User: What chemical problem does a minibinder face on this target, a response regulatory domain-containing protein?

Target: MSTILIVDDEYLIAEILSFALEDEGYLTVTAGSGSRALTILDRERPHLIITDYMMPGMNGIEFAEAARSNKQFETVPIILMSGAQAHLGVSRPDLFAAVYEKPFDIGLMVQNVKRLLGGL

Starting binder: PPDSANFTEEQLRQGGYTHVVVFGIPAEDREVLAGKSFDEIVDHMAGKFARLRDKRRARLAAAAQ

The predicted pose of the binder on its target:
Amino acid sequence: MSTILIVDDEYLIAEILSFALEDEGYLTVTAGSGSRALTILDRERPHLIITDYMMPGMNGIEFAEAARSNKQFETVPIILMSGAQAHLGVSRPDLFAAVYEKPFDIGLMVQNVKRLLGGL
Amino acid sequence: PPDSANFTEEQLRQGGYTHVVVFGIPAEDREVLAGKSFDEIVDHMAGKFARLRDKRRARLAAAAQ
């Protein structure tokens, strides 16, 4: 049973993703900011993280860098969602296992989540 | 934080709009939505969002038993 952390300050985006992933049998936890997501990492211990890029205070790249500074999460796959700034995530394969430029088919992201988690 | 199990009609429509803008039209719905207006597509997606909300609501109710 795999837990997915969704980091997005737009709560409807987070809920749509949460519903789609729960429908596939995953557990989901949402955080409305990068800072909040960092405070719950040790408790929630996600197996995969999906983060938006454009968030107040801490963008998705800064969040991913902070998460990677903790050795416990060095290998947890991180997926980035971005609008016009997707190229910044693509240039960071050290941080992101996948980058999705909005708009994107949620079904394709769900299939990639299954692949990254080994078909779970 | 909004309680998604109790989304209003307004929040369901916003969810439908958000889905179309962020995630586009699902492949399985493209034929049935062909030629539909933007408002009709949003209403369709809001209906899917409502069904997912209802699934969560049922799951939470079962867990509370």

Model: It has to cover an oily patch while accommodating the charges around it. A target helix exposes L12, I13, I16 and F19 alongside acidic E15, E22 and D23, with K102, F104, D105 and I106 nearby. Burying hydrocarbon is generally favorable, whereas burying a charge without a partner is costly. All structures and binding effects described here are computed predictions, not laboratory measurements.

User: How does the binder's Q11M mutant compare with the starting design in affinity?

Model: Its predicted affinity is a close match, so the start remains the incumbent, the best design so far. In the binder's first helix, Q11 grazes target Y11 and L12, whereas methionine rests against Y11. Binder F7 shifts from target Y11 to E15, and binder V22 loses a backbone hydrogen bond to target F104. The gains and losses may cancel.

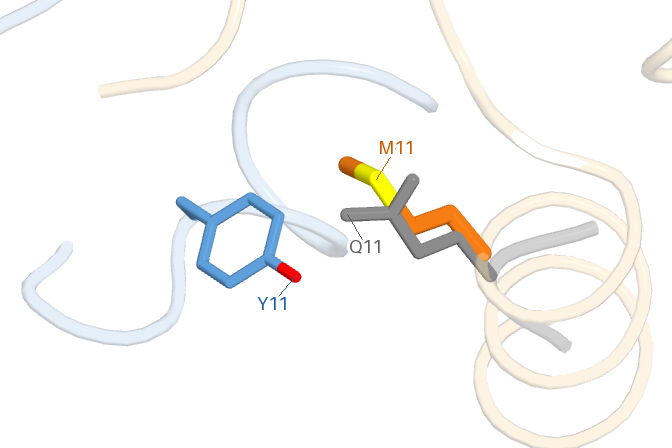
Q11M beside target Y11, with the old side chain gray, the new one orange and the target's residues blue. These views use one predicted model apiece and draw its polar contacts as dashes; a bond that most other predictions lack is treated as absent in the text.

User: Will the target be bound less tightly after S4Y?

Model: Yes, less tightly, according to the prediction. Serine in the binder's opening loop touches target E15 and hydrogen-bonds to it. Tyrosine lies against target Y11 and E15, and binder F7 also reaches E15, but the hydrogen bond disappears. The added surface apparently makes a poor substitute.

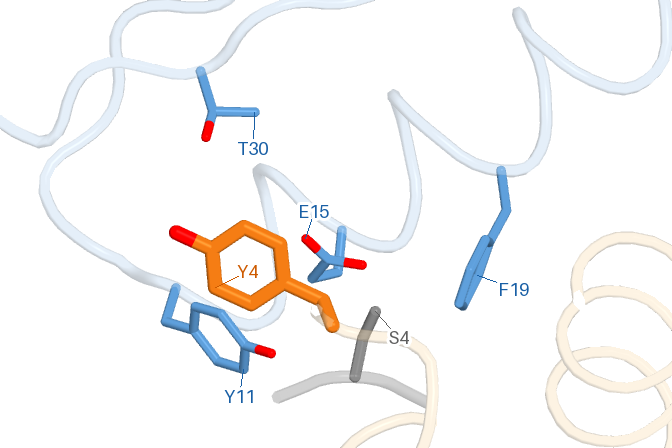
S4Y with target Y11, E15, F19 and T30.

User: Would H19Y likely compromise the binder's hold?

Model: Unlikely; the modelled hold stays about the same, and the incumbent is kept. Histidine and tyrosine both lean on target I16 from the first helix, suggesting that either ring can supply this contact.

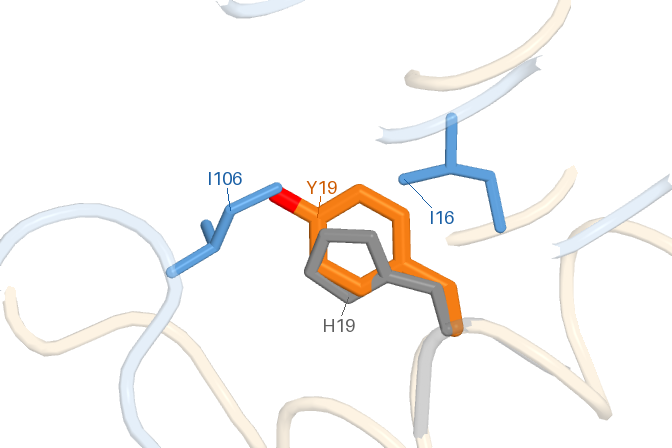
H19Y near target I16 and I106.

User: How does F23M measure up against the incumbent?

Model: It falls far short in predicted affinity. Binder F23, in the first helix, nestles among target I13, I16, L17, F104 and I106. With methionine, the binder cannot be placed reliably, so there are no new contacts to trust. A flexible chain may fill this hydrophobic pocket less well than a broad, rigid ring.

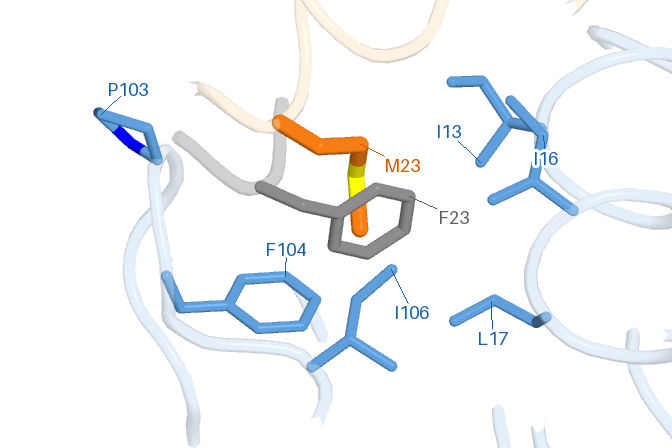
F23M among target I13, I16, L17, P103, F104 and I106.

User: Does F7M leave the target less tightly bound?

Model: Yes, binding is predicted to be much weaker. From the opening loop, F7 covers target Y11 and L12, while the mutant has no dependable docking arrangement. The ring may help seat the loop in a way that hydrophobicity alone cannot.

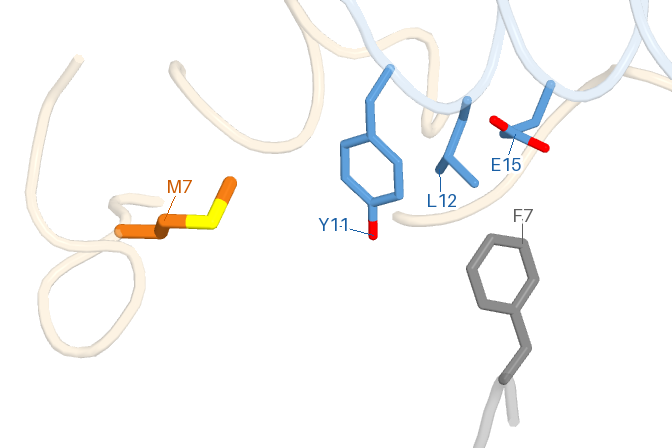
F7M laid onto the earlier design's pose, beside target Y11, L12 and E15.

User: Is F7E likely to loosen the hold?

Model: Yes, the expected loss is large, and again the binder's placement is uncertain. Glutamate replaces the ring on target Y11 and L12 with a negative charge near target E15. Repulsion could contribute, but neutral methionine also fares badly, so losing the ring is the simpler shared explanation.

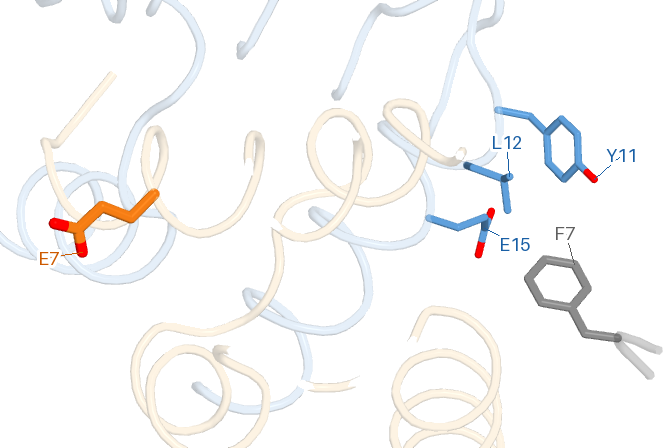
F7E superimposed on the earlier design's pose, with target Y11, L12 and E15.

User: Where does F23V stand relative to the incumbent?

Model: Far below it in computed affinity, with no convincing bound arrangement. Valine is oily but short, and probably cannot span the pocket from target I13 and I16 to F104 and I106 as phenylalanine does.

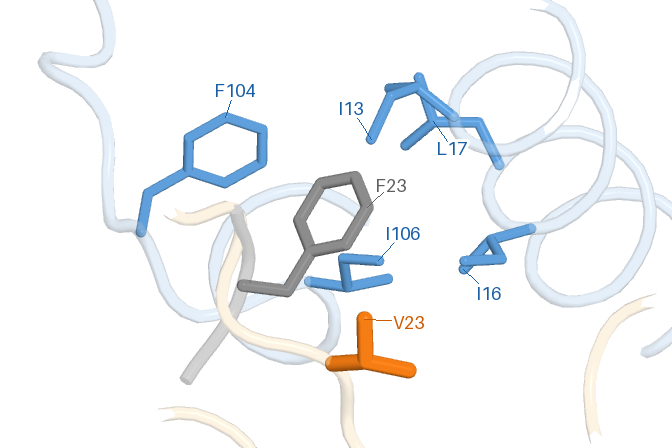
F23V with target I13, I16, L17, F104 and I106.

User: Will binding be weaker with F23L?

Model: Yes, far weaker in the prediction. The ring's pocket contacts give way to a complex too uncertain to interpret. Leucine is hydrophobic and comfortable in helices, so together with methionine and valine it points to a need for phenylalanine's size and flat shape.

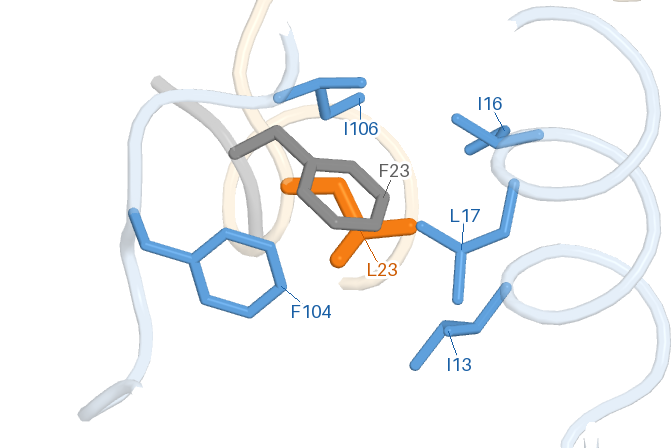
F23L surrounded by target I13, I16, L17, F104 and I106.

User: Would G15I compromise the grip on the target?

Model: Unlikely; the predicted grip tightens greatly, and this mutant becomes the incumbent. Glycine in the first helix hardly reaches target L12 and I16, while isoleucine presses against both, plausibly filling a gap. Replacing glycine may also steady the helix. Elsewhere, binder F7 moves from target L12 to E15 and F19, binder H19 gains target I106, and binder S4 loses its contact and hydrogen bond with target E15, so that bond appears dispensable here.

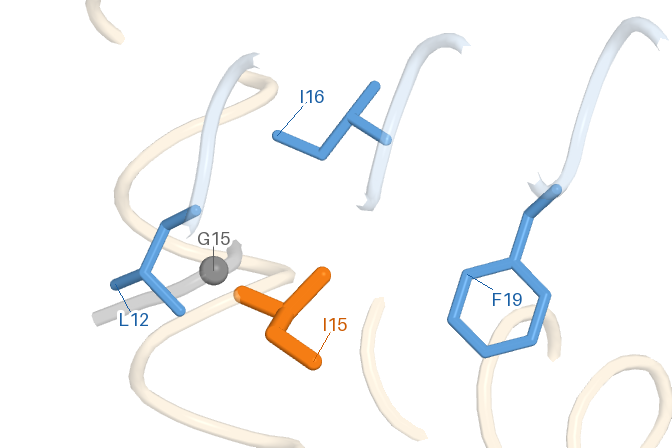
G15I facing target L12, I16 and F19.

User: With G15I carried forward, how does adding L52V compare?

Model: It falls far short of the new incumbent in modelled affinity. Leucine in the third helix touches target F19 and D23, but valine keeps only F19. Shorter reach and valine's poorer suitability for helices could both matter.

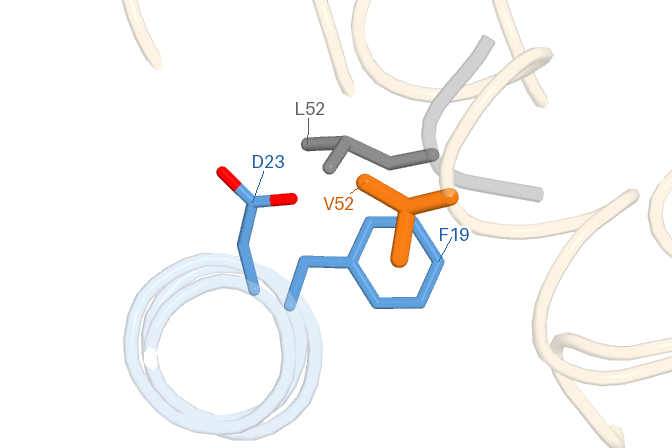
L52V beside target F19 and D23.

User: Will the target be held less tightly after F49Y?

Model: No, more tightly by prediction, making G15I+F49Y the incumbent. Either ring in this third-helix position sits on target I16 and F19. Elsewhere, binder A27 gains a backbone hydrogen bond to target D105, while binder H19 leaves target I106. The added hydroxyl has no evident partner, so the benefit may come from a small change in seating.

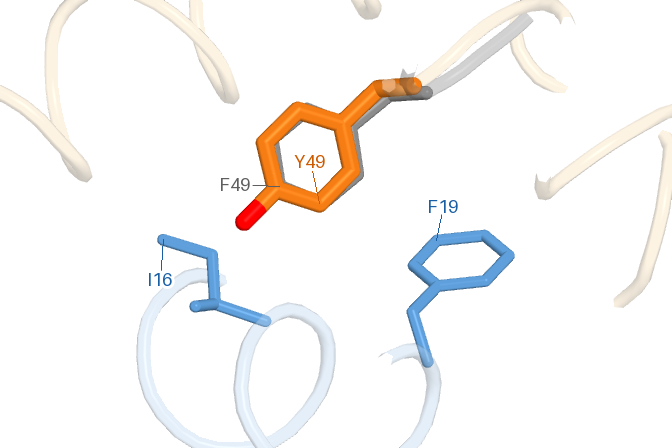
F49Y against target I16 and F19.

User: Would P26R be likely to weaken that design's hold?

Model: Yes, the computed hold weakens sharply. Proline, in the loop after the first helix, only brushes target D105, whereas arginine lies against target I106. These contacts do not explain the loss. Perhaps proline's restricted backbone keeps the turn in shape.

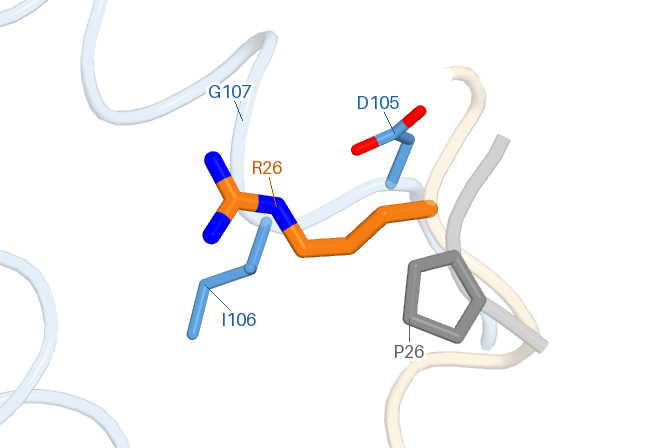
P26R near target D105, I106 and G107.

User: How does the affinity of R53F compare with the incumbent's?

Model: It is predicted to fall short. Arginine in the third helix scarcely meets target F19, and phenylalanine makes fuller contact. However, binder F7 loses target F19 and binder L52 loses target D23. The new ring may displace neighbors from a surface they already cover.

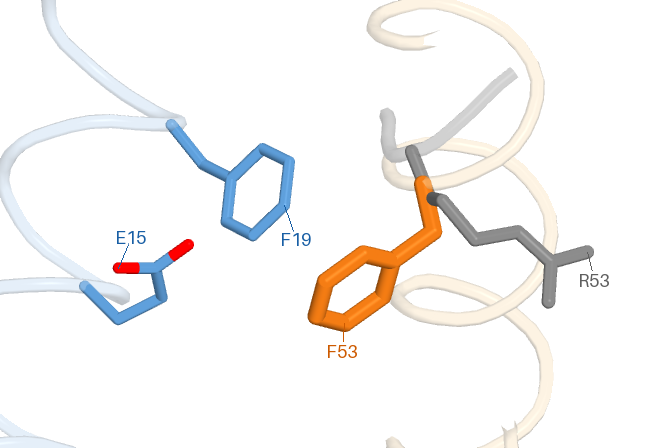
R53F with target E15 and F19.

User: Is the target bound less tightly with Y49M?

Model: Yes, much less tightly in the model. Tyrosine covers target I16 and F19, but methionine only skims F19. Binder R53 now settles against target F19 without making up the difference. Since phenylalanine also covers both residues, an aromatic ring seems important here.

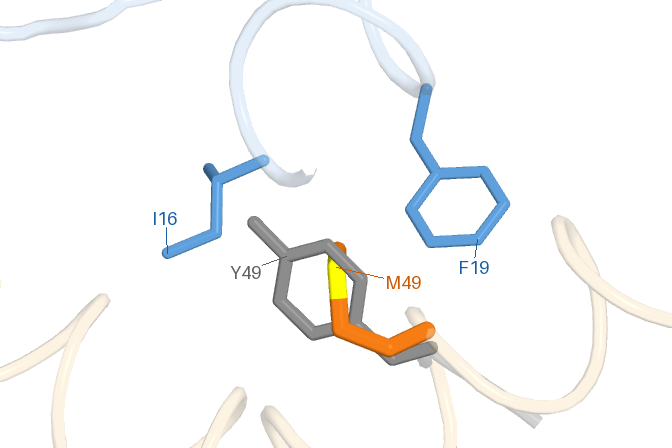
Y49M beside target I16 and F19.

User: Would V22T put the hold at risk?

Model: Unlikely; the expected hold is about the same, so valine stays. Both side chains meet target I13 and K102 from the first helix, probably because their branched shapes are similar. Binder S4 regains its hydrogen bond to target E15 and touches target F19, which binder F7 leaves, while binder I15 picks up target E15.

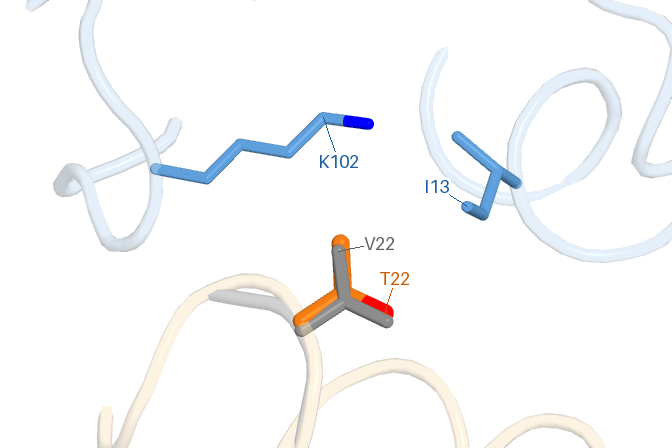
V22T next to target I13 and K102.

User: How does A27K fare against the incumbent?

Model: It matches closely in predicted affinity and is not carried forward. This second-helix position keeps its hydrogen bond to target D105, which uses the binder's backbone. Lysine adds contact with target D105 and L108, but forms no salt bridge. The cost of restraining a flexible chain may offset that extra contact.

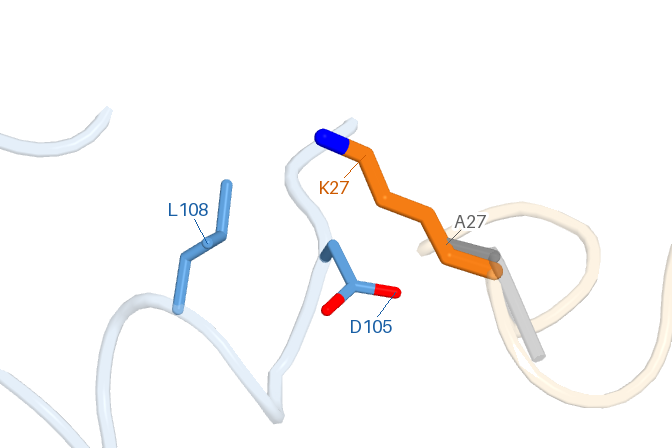
A27K alongside target D105 and L108.

User: Will F23Y make binding less tight?

Model: Yes, the modelled binding is weaker. Tyrosine retains phenylalanine's contacts with target I13, I16, F104 and I106, and the loss is milder than with the nonaromatic replacements in the starting design. The ring presumably still fits, but its hydroxyl may be costly to bury in an oily pocket.

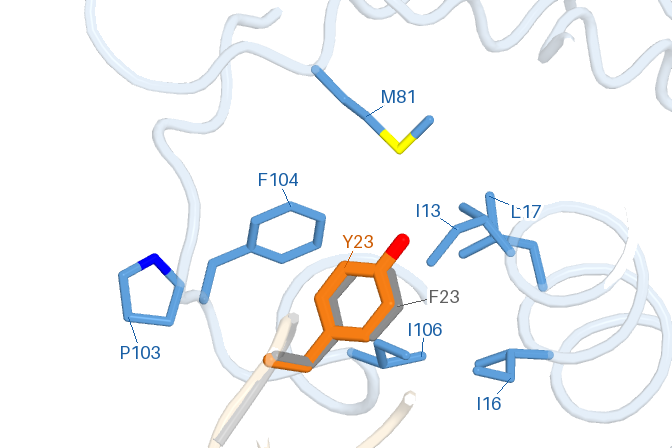
F23Y among target residues including I13, I16, M81, F104 and I106.

User: Would K55R likely compromise the hold?

Model: Unlikely; the predicted hold is essentially unchanged, and lysine stays. Both residues form a salt bridge from the third helix to target D23, suggesting that either positive group serves.

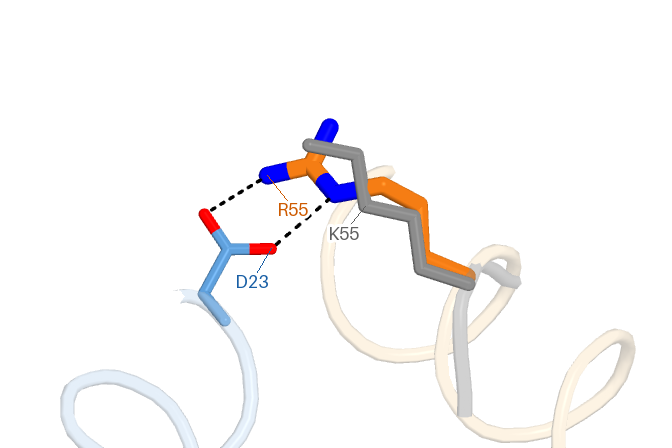
K55R opposite target D23.

User: Which design comes out best overall?

Model: G15I+F49Y, which is predicted to bind far better than the start and has a confidently modelled interface.

Its sequence: PPDSANFTEEQLRQIGYTHVVVFGIPAEDREVLAGKSFDEIVDHMAGKYARLRDKRRARLAAAAQ

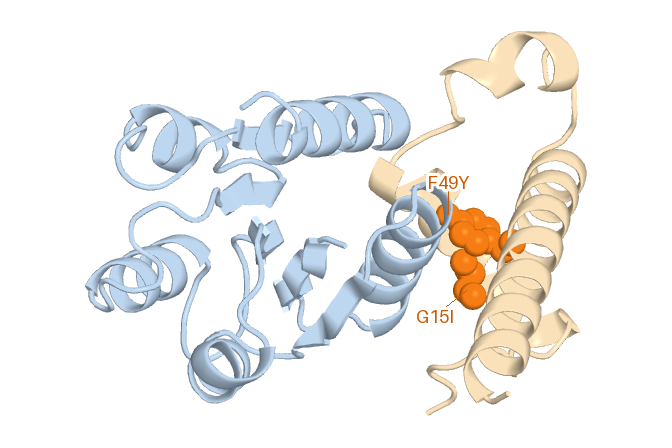
The whole final complex, with the target pale blue, the binder pale orange and the side chains of G15I+F49Y as orange spheres.

User: What does this target want from a binder?

Model: The predictions favor a closely fitted hydrophobic core. On the binder, that means phenylalanine at 23 for the pocket formed by target I13, I16, F104 and I106, isoleucine at 15 over target I16, and an aromatic ring at 49, preferably tyrosine, across target I16 and F19. Binder F7 and L52 help cover target F19, and binder P26 seems worth keeping for the loop's shape.

Along the acidic edge, the modelled complex pairs binder K55 with target D23, binder R56 with target E15 and E22, and binder R59 with target E22, although no mutant tests removing those charges. Binder positions 11, 19, 22, 27 and 55 tolerate the mutation tried at each.

The predictions argue against giving up the binder's rings at 7, 23 or 49, adding a hydroxyl at 23, shortening L52, or introducing bulky rings at 4 and 53. They favor filling the gap over the target's oily helix while preserving the side chains that already fit.